Designing a minibinder against a YCII-related protein

Charged and polar groups on a protein surface are already well served by water, so a binder that covers them has to offer partners at least as good. That is the problem at this site on the YCII-related domain-containing protein from Saccharomonospora piscinae, where helices and loops display a mixture of acidic, basic and uncharged side chains. Every structure and change in binding described here is computed, and none has been measured.

Target sequence: MLIMRGISELVEALSTQQRDDIVAGHGRFTEAMKRTGEFVSTHALADTDDSTVVSVSDGDTAVRRGPFHPSEVSMGGYYIVDCADRDRAHAVAAMIPDARLDGVGIEVRPIVYSDAAN

Starting binder, 92 residues: MSHIEYLKMRAEILAERFREDLKAGNITEEEANDYLNAFAAKGRALRKAIIEAGIGNAREKVREFLRRALKGVIEAAEDPAVVERLKSIIEN

Here is the predicted structure of the unmutated complex.
């Protein structure tokens, strides 16, 4: 799992040209991963402000607005890729355009279980 | 299936895709490098998996497998730089 995480203020400050370059870079990245058969899926997420947290206490469901933990760091989206080893996963993560932005990084999290709908 | 069998299957699928794109004659240098980098990783992972399984002769077993899997790719490759990189992947 390759997670695009960034400091919200720095991500919000990106120019239109920088955003267009990022979109194009994601297109090239996806094409490369599909070519090698390493691509599984990708998901872009809504703003943190659209998050809710659901919890159950003593059979009572509670819903609150916001992310689980308010932070200056957001989660913009993620890729699921099937890489042969950790070194390849790191090399693949470095191909994601976001990895080159100040205050942005790719969190590489191994997946230990998977299941999928038909 | 075992982890070794899974890695071999994935390597064979990758090699078939690479051979098909080479035969179609529309592969770019960047596209060829995508394949080569992914295949190098599969070779490393296969060697590690054989060593971790306690199977002897891991390096030579991986070389034999890679020679068979990449035979059609080497035959289809026209760029000498691609051929040399493939040979390097096999011998590592």
């Amino acid at each position: 799992m390759l997670i695009m995480r960034g400091i919200s203020e720095l991500v919000e400050a990106l120019s239109t040209q920088q955003r267009d370059d990022i979109v194009a870079g994601h297109g090239r990245f996806t094409e490369a991963m599909k070519r090698t058969g390493e691509f599984v899926s990708t998901h872009a997420l809504a703003d943190t402000d659209d998050s809710t947290v659901v919890s159950v206490s003593d059979g009572d469901t509670a819903v609150r607005r916001g992310p689980f933990h308010p932070s200056e760091v957001s989660m913009g989206g993620y890729y699921i890729v099937d890489c042969a080893d950790r070194d390849r996963a790191h090399a693949v993560a470095a191909m994601i355009p976001d990895a080159r932005l100040d205050g942005v990084g790719i969190e590489v999290r191994p997946i230990v279980y998977s299941d999928a709908a038909n | 299936m075992s982890h070794i069998e899974y890695l071999k299957m994935r390597a064979e699928i990758l090699a078939e895709r690479f051979r098909e794109d080479l035969k179609a004659g529309n592969i770019t240098e960047e596209e060829a490098n995508d394949y080569l980098n992914a295949f190098a990783a599969k070779g490393r992972a296969l060697r590690k998996a054989i060593i971790e399984a306690g199977i002897g002769n891991a390096r030579e077993k991986v070389r034999e497998f890679l020679r068979r899997a990449l035979k059609g790719v080497i035959e289809a490759a026209e760029d000498p730089a691609v051929v040399e990189r493939l040979k390097s992947i096999i011998e590592n």

Each design is made from the best one so far, called the parent, and compared with it. The starting binder cannot be placed reliably on the target, so its residues have no contacts that can be assigned.

The first design makes the edit D34P in the binder's helix 2. Its predicted grip on the target is looser than before, and its placement remains uncertain. Proline lacks a backbone NH and tends to disrupt helices, which may be the cost.

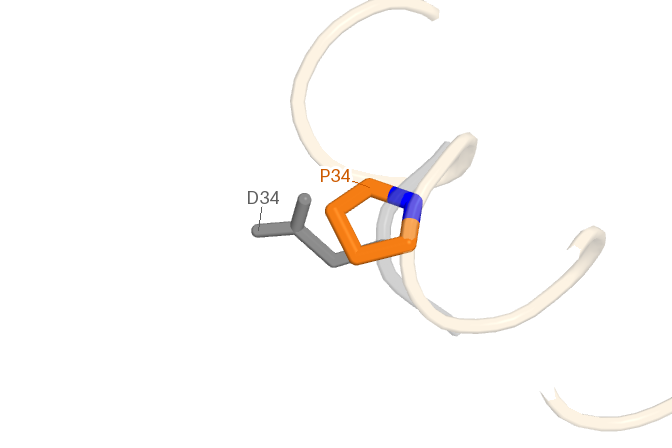
D34P, with the old binder laid onto the new pose and no target residue near enough to draw; close-ups show old side chains in gray, new ones in orange and target residues in blue. These views use one predicted model apiece and draw its polar contacts as dashes; the discussion ignores those that don't recur across predictions.

E31D changes another helix 2 acid with no known partner. The modelled association is disfavored relative to the parent. The charge stays and the side chain shortens, but without a dependable pose there are no contacts to explain the loss.

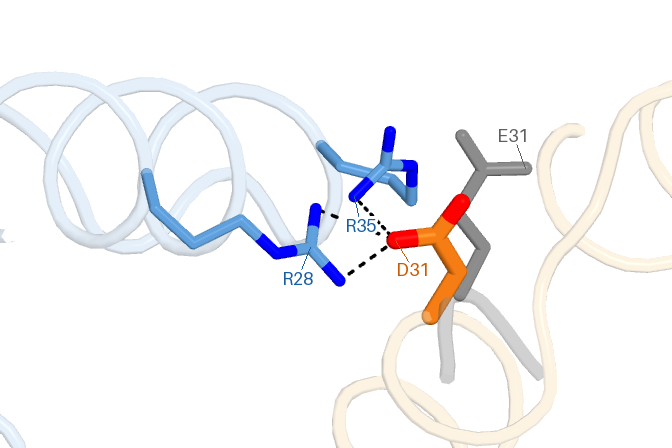
E31D with target R28 and R35.

D34Q returns to the unplaced aspartate and substitutes a neutral amide. The edit is predicted to reduce affinity, and the docking is still unresolved. Glutamine suits helices well, so the missing charge is a likelier cause than a disturbed fold, though that is a guess.

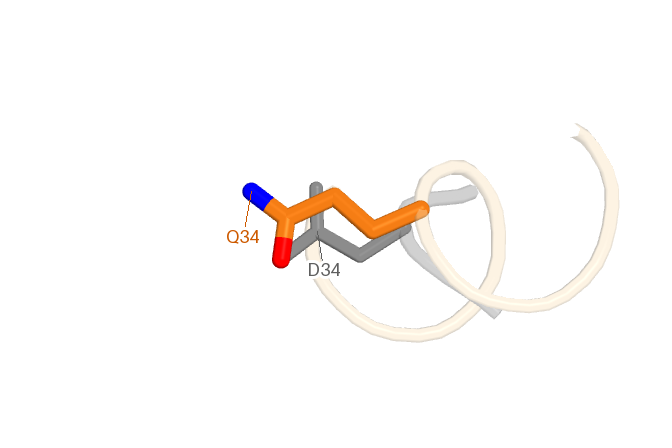
D34Q, with the old binder laid onto the new pose and no target residue close enough to show.

E31A/D34E changes both of these acids, neither with an assignable contact. The binder is expected to bind no differently, and still has no settled position. The edits could be individually harmless or could cancel, and the starting sequence remains the parent.

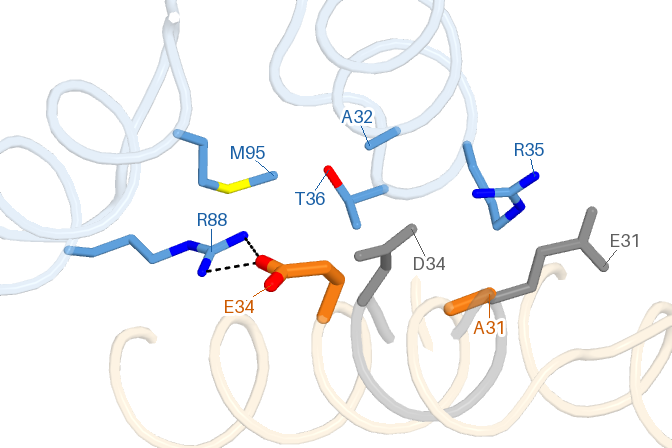
E31A/D34E with target A32, R35, T36, R88 and M95.

In helix 1, R17N replaces an arginine, also without a known partner, with a short amide. The computed verdict is destabilizing for binding. No trustworthy pose emerges to show whether length or charge is being missed.

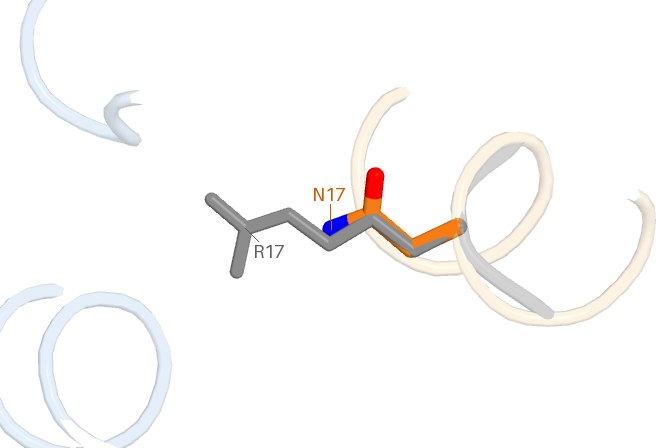
R17N, with the old binder laid onto the new pose and no target residue in range.

R10K exchanges another unplaced helix 1 arginine for lysine. The substitution is predicted to enhance affinity, and this design becomes the parent. The binder now has a defined pose, in which K10 hydrogen bonds to the backbone of target G37 and forms a salt bridge with target D82. Arginine carries the same charge, so the advantage presumably lies in how lysine's compact ammonium group fits between these loop residues.

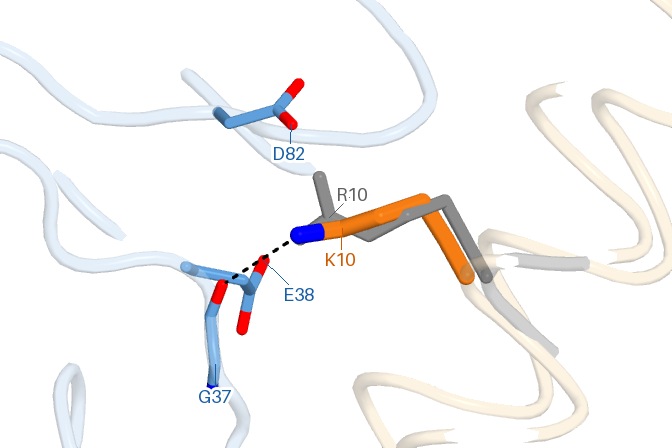
R10K with target G37, E38 and D82.

A38Y puts an aromatic ring in helix 2, where the alanine rests against target T36. The predicted grip is far looser than before, and the binder can no longer be placed reliably. The helix probably sits too close to the target here to accommodate tyrosine.

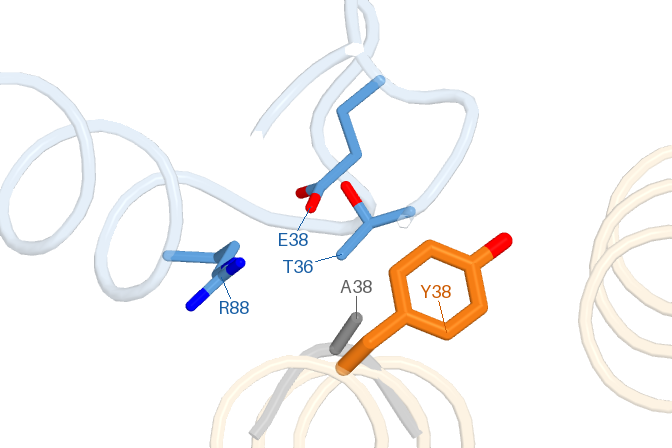
A38Y laid onto the earlier design's pose, with target T36, E38 and R88.

Next door, N37Y replaces an asparagine that only grazes target R88. The modelled association is disfavored relative to the parent, and again the pose becomes uncertain. Tyrosine can stack against arginine, but nothing supports that here, and its bulk may be in the way.

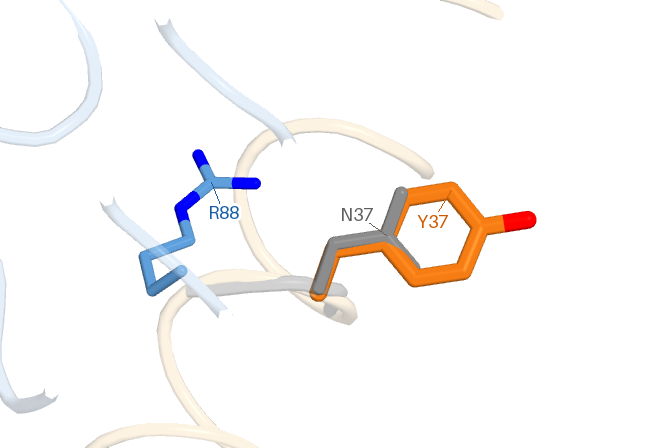
N37Y with target R88.

H3R/A53S changes a residue in each of helices 1 and 2, neither in steady contact with the target. The pair is predicted to enhance affinity and is carried forward. R3 hydrogen bonds to the backbone of target A84, while S53 still makes no lasting contact. Arginine's reach into an acidic loop is the more obvious explanation, but the edits are not tested separately.

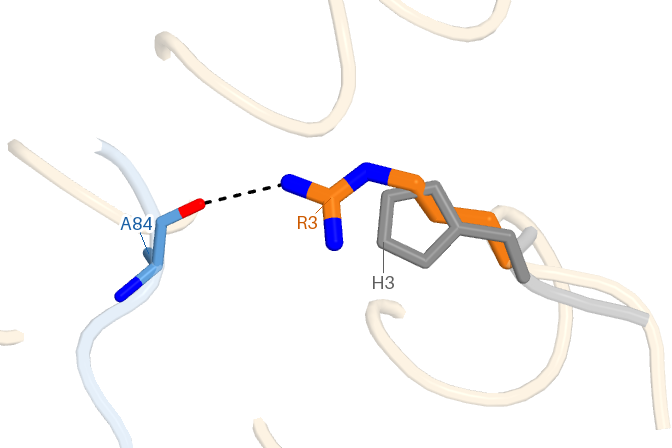
H3R with target A84.

K42Y replaces a helix 2 lysine that brushes target A84. The edit is expected to make the binder bind better, and joins the parent. Y42 lies properly against A84, suggesting that a broad ring covers this small nonpolar group better than a flexible lysine does.

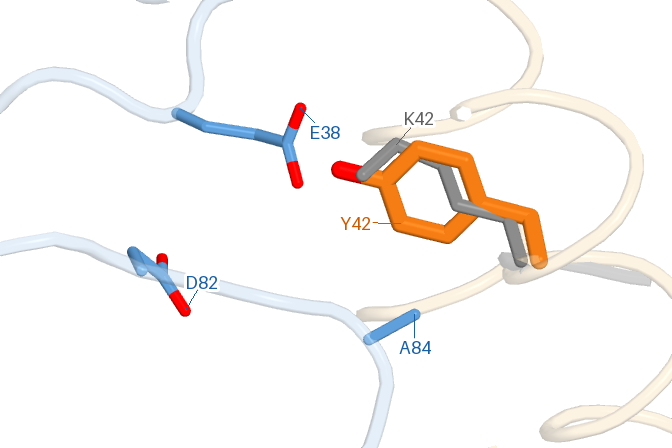
K42Y with target E38, D82 and A84.

L14I/E31K alters a helix 1 leucine that sits against target T36 and a glutamate that lies along target R35 and forms a salt bridge with it. The computed verdict is strongly destabilizing for binding. I14 keeps the T36 contact, and binder R17 gains a hydrogen bond to the R35 backbone, but K31 puts positive charge beside R35. Trading attraction for repulsion is the likely problem, although isoleucine may contribute.

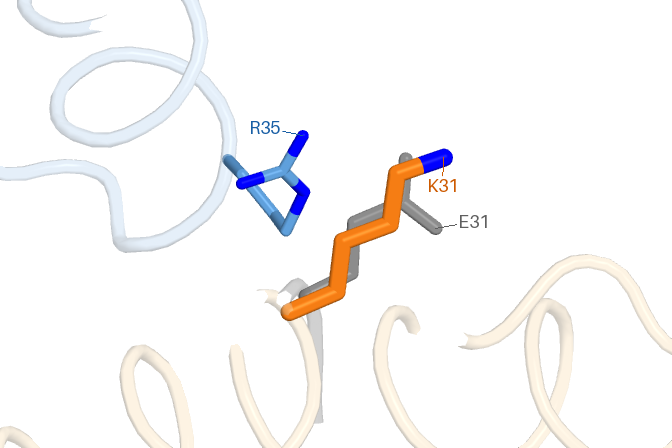
E31K with target R35.

L14N/D21W changes the same leucine on target T36, along with a helix 1 aspartate at the fringe of target R35. The pair is predicted to reduce affinity sharply. Yet N14 hydrogen bonds to the T36 backbone, W21 leans on R35, and binder Y35 gains a hydrogen bond to the R35 backbone. These contacts don't explain the loss. They may fail to repay the removal of leucine's nonpolar surface or of an acid near R35.

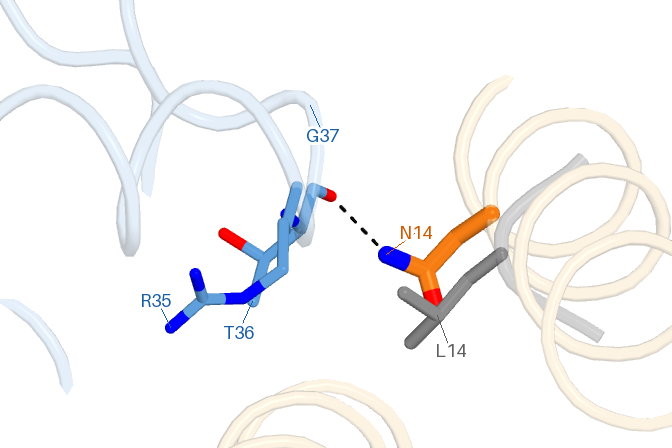
L14N with target R35, T36 and G37.

Y42E puts an acid in place of the ring covering target A84. The predicted grip is much looser than before. E42 still touches A84, but binder K10 trades its backbone hydrogen bond to target G37 for one to D82, and binder R17 picks up the backbone of target R35. A carboxylate is probably unwelcome near the target's acidic loops, where both lysine and tyrosine do better.

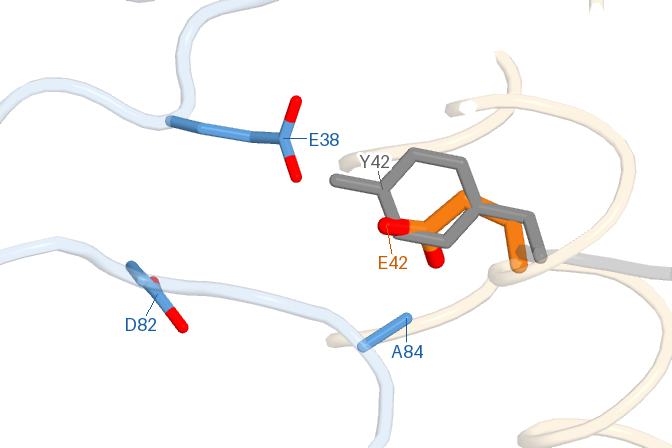
Y42E with target E38, D82 and A84.

A38G/Y42F trims the binder residues resting on target T36 and A84, respectively. The modelled association is heavily disfavored relative to the parent, and no reliable pose survives. Glycine removes a methyl group and loosens the helix, while phenylalanine removes a hydroxyl. Either loss could be responsible.

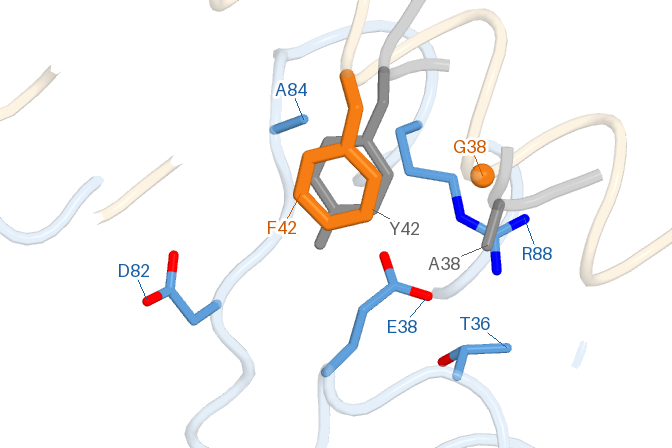
A38G/Y42F with target T36, E38, D82, A84 and R88.

E31M/A38G changes the glutamate paired with target R35 and the alanine on target T36. The combination is predicted to reduce affinity greatly. M31 still lies along R35 but cannot form a salt bridge, and G38 loses T36 and only skims target R88. Both designs containing A38G fare badly, which casts suspicion on glycine here without isolating it.

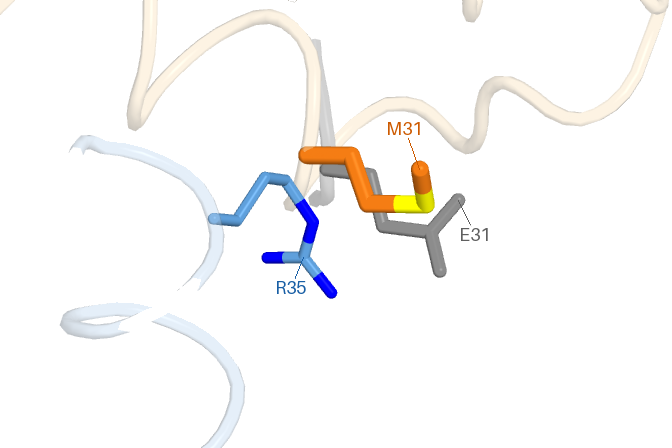
E31M with target R35.

K10A shortens the lysine that hydrogen bonds to the backbone of target G37. The binder is expected to bind far worse, and its placement becomes uncertain. Alanine can neither reach the loop nor donate a side-chain hydrogen bond. Together with the arginine result, this suggests that lysine in particular anchors the pose.

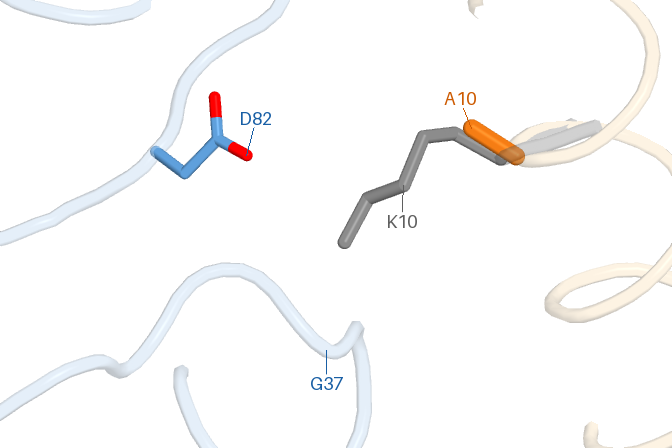
K10A laid onto the earlier design's pose, with target G37 and D82.

I13K/A41G changes a helix 1 isoleucine with no steady target contact and a helix 2 alanine that sits against target R88. The computed verdict is stabilizing for binding, making this the new parent. K13 finds no lasting partner, and G41 only grazes target A84 and D85. Elsewhere, binder R44 gains a salt bridge with target D87, and binder R17 a hydrogen bond to the backbone of target R35. Losing the methyl may let helix 2 settle differently, or the added positive charge may suit the acidic surface. The R17 bond also appears in losing designs, so it is weak evidence by itself.

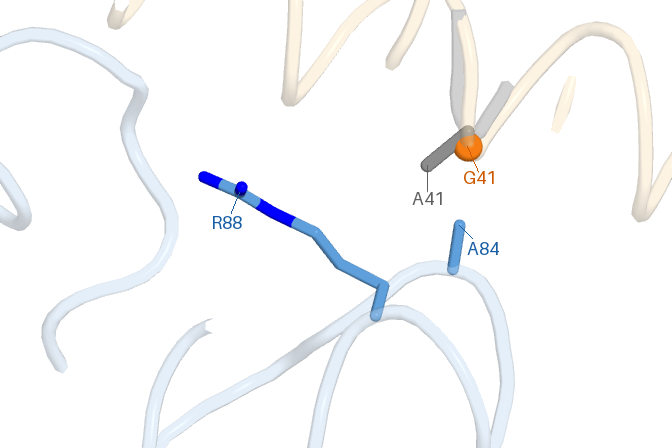
A41G with target A84 and R88.

F39L changes a helix 2 residue that has no steady contact with the target. The substitution is predicted to be about neutral for affinity, so the parent stays. L39 likewise stays off the interface. The salt bridge between binder K10 and target D82 drops out at no clear cost, hinting that it matters less than the lysine's backbone hydrogen bond.

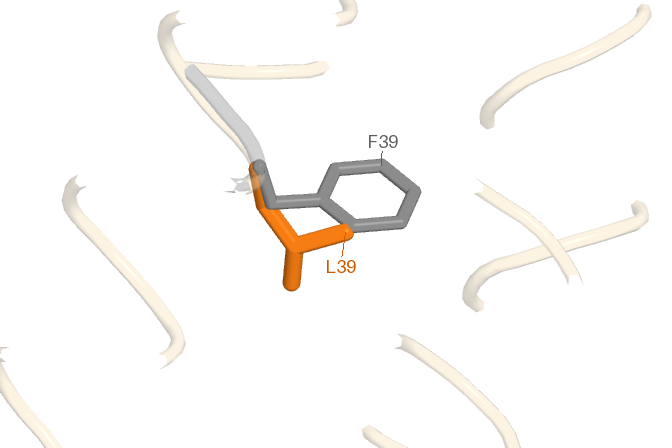
F39L, with no target residue close enough to draw.

K48R/E84R changes binder residues in helices 2 and 4, neither in regular contact with the target. The predicted grip is no tighter or looser than before, and the edits are not kept. Neither arginine finds a steady partner, so extra positive charge at these positions seems to do little.

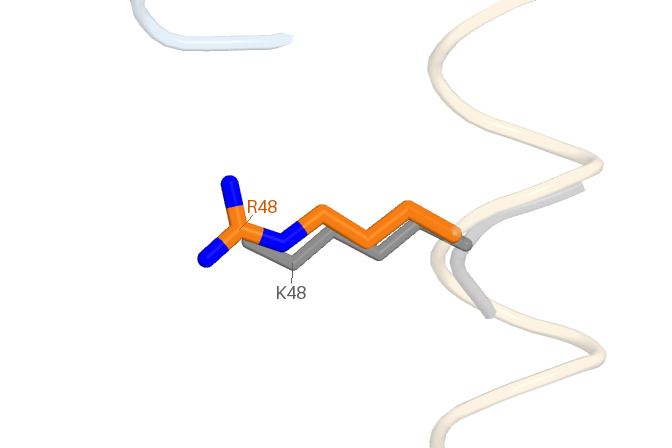
K48R, with no target residue in range.

The best design is therefore the one produced by I13K/A41G, which carries H3R/R10K/I13K/A41G/K42Y/A53S in all. It is predicted to bind far better than the start, and its interface is modelled with confidence.

Final binder: MSRIEYLKMKAEKLAERFREDLKAGNITEEEANDYLNAFAGYGRALRKAIIESGIGNAREKVREFLRRALKGVIEAAEDPAVVERLKSIIEN

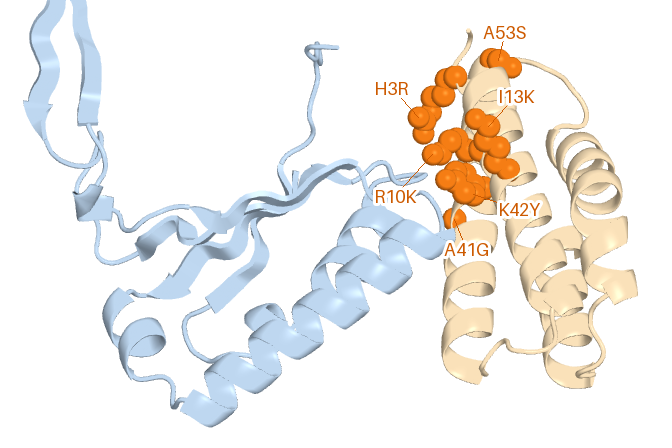
The whole final complex, with the target in pale blue, the binder in pale orange and side chains that differ from the start as orange spheres.

The predictions favor a binder that presents hydrogen bond donors and positive charge to the target's loops. The clearest case is lysine at binder position 10, which reaches the G37 backbone and D82 and outperforms both arginine and alanine. Around it, binder Y6 lies against D82 and hydrogen bonds to it, R3 reaches the A84 backbone, and R44 pairs with D85 and D87. Those roles come from the modelled structure, without single edits to test them.

Target R35 appears to want the opposite charge. Binder E31 and D34 form salt bridges with it, while Y35 lies alongside and R17 hydrogen bonds to its backbone. Keeping those acids is the safer choice, although E31A/D34E is tolerated before the pose is established.

Between the charges, the predictions favor closely fitted nonpolar contacts: binder L14 and A38 on target T36, and binder Y42 and A45 on target A84. They argue against tyrosine at binder position 37 or 38, an acid at 42 and proline at 34. With less certainty, because the edits come in pairs, they also disfavor lysine or methionine at 31, isoleucine or asparagine at 14, and glycine at 38, even though glycine at 41 is part of the best design.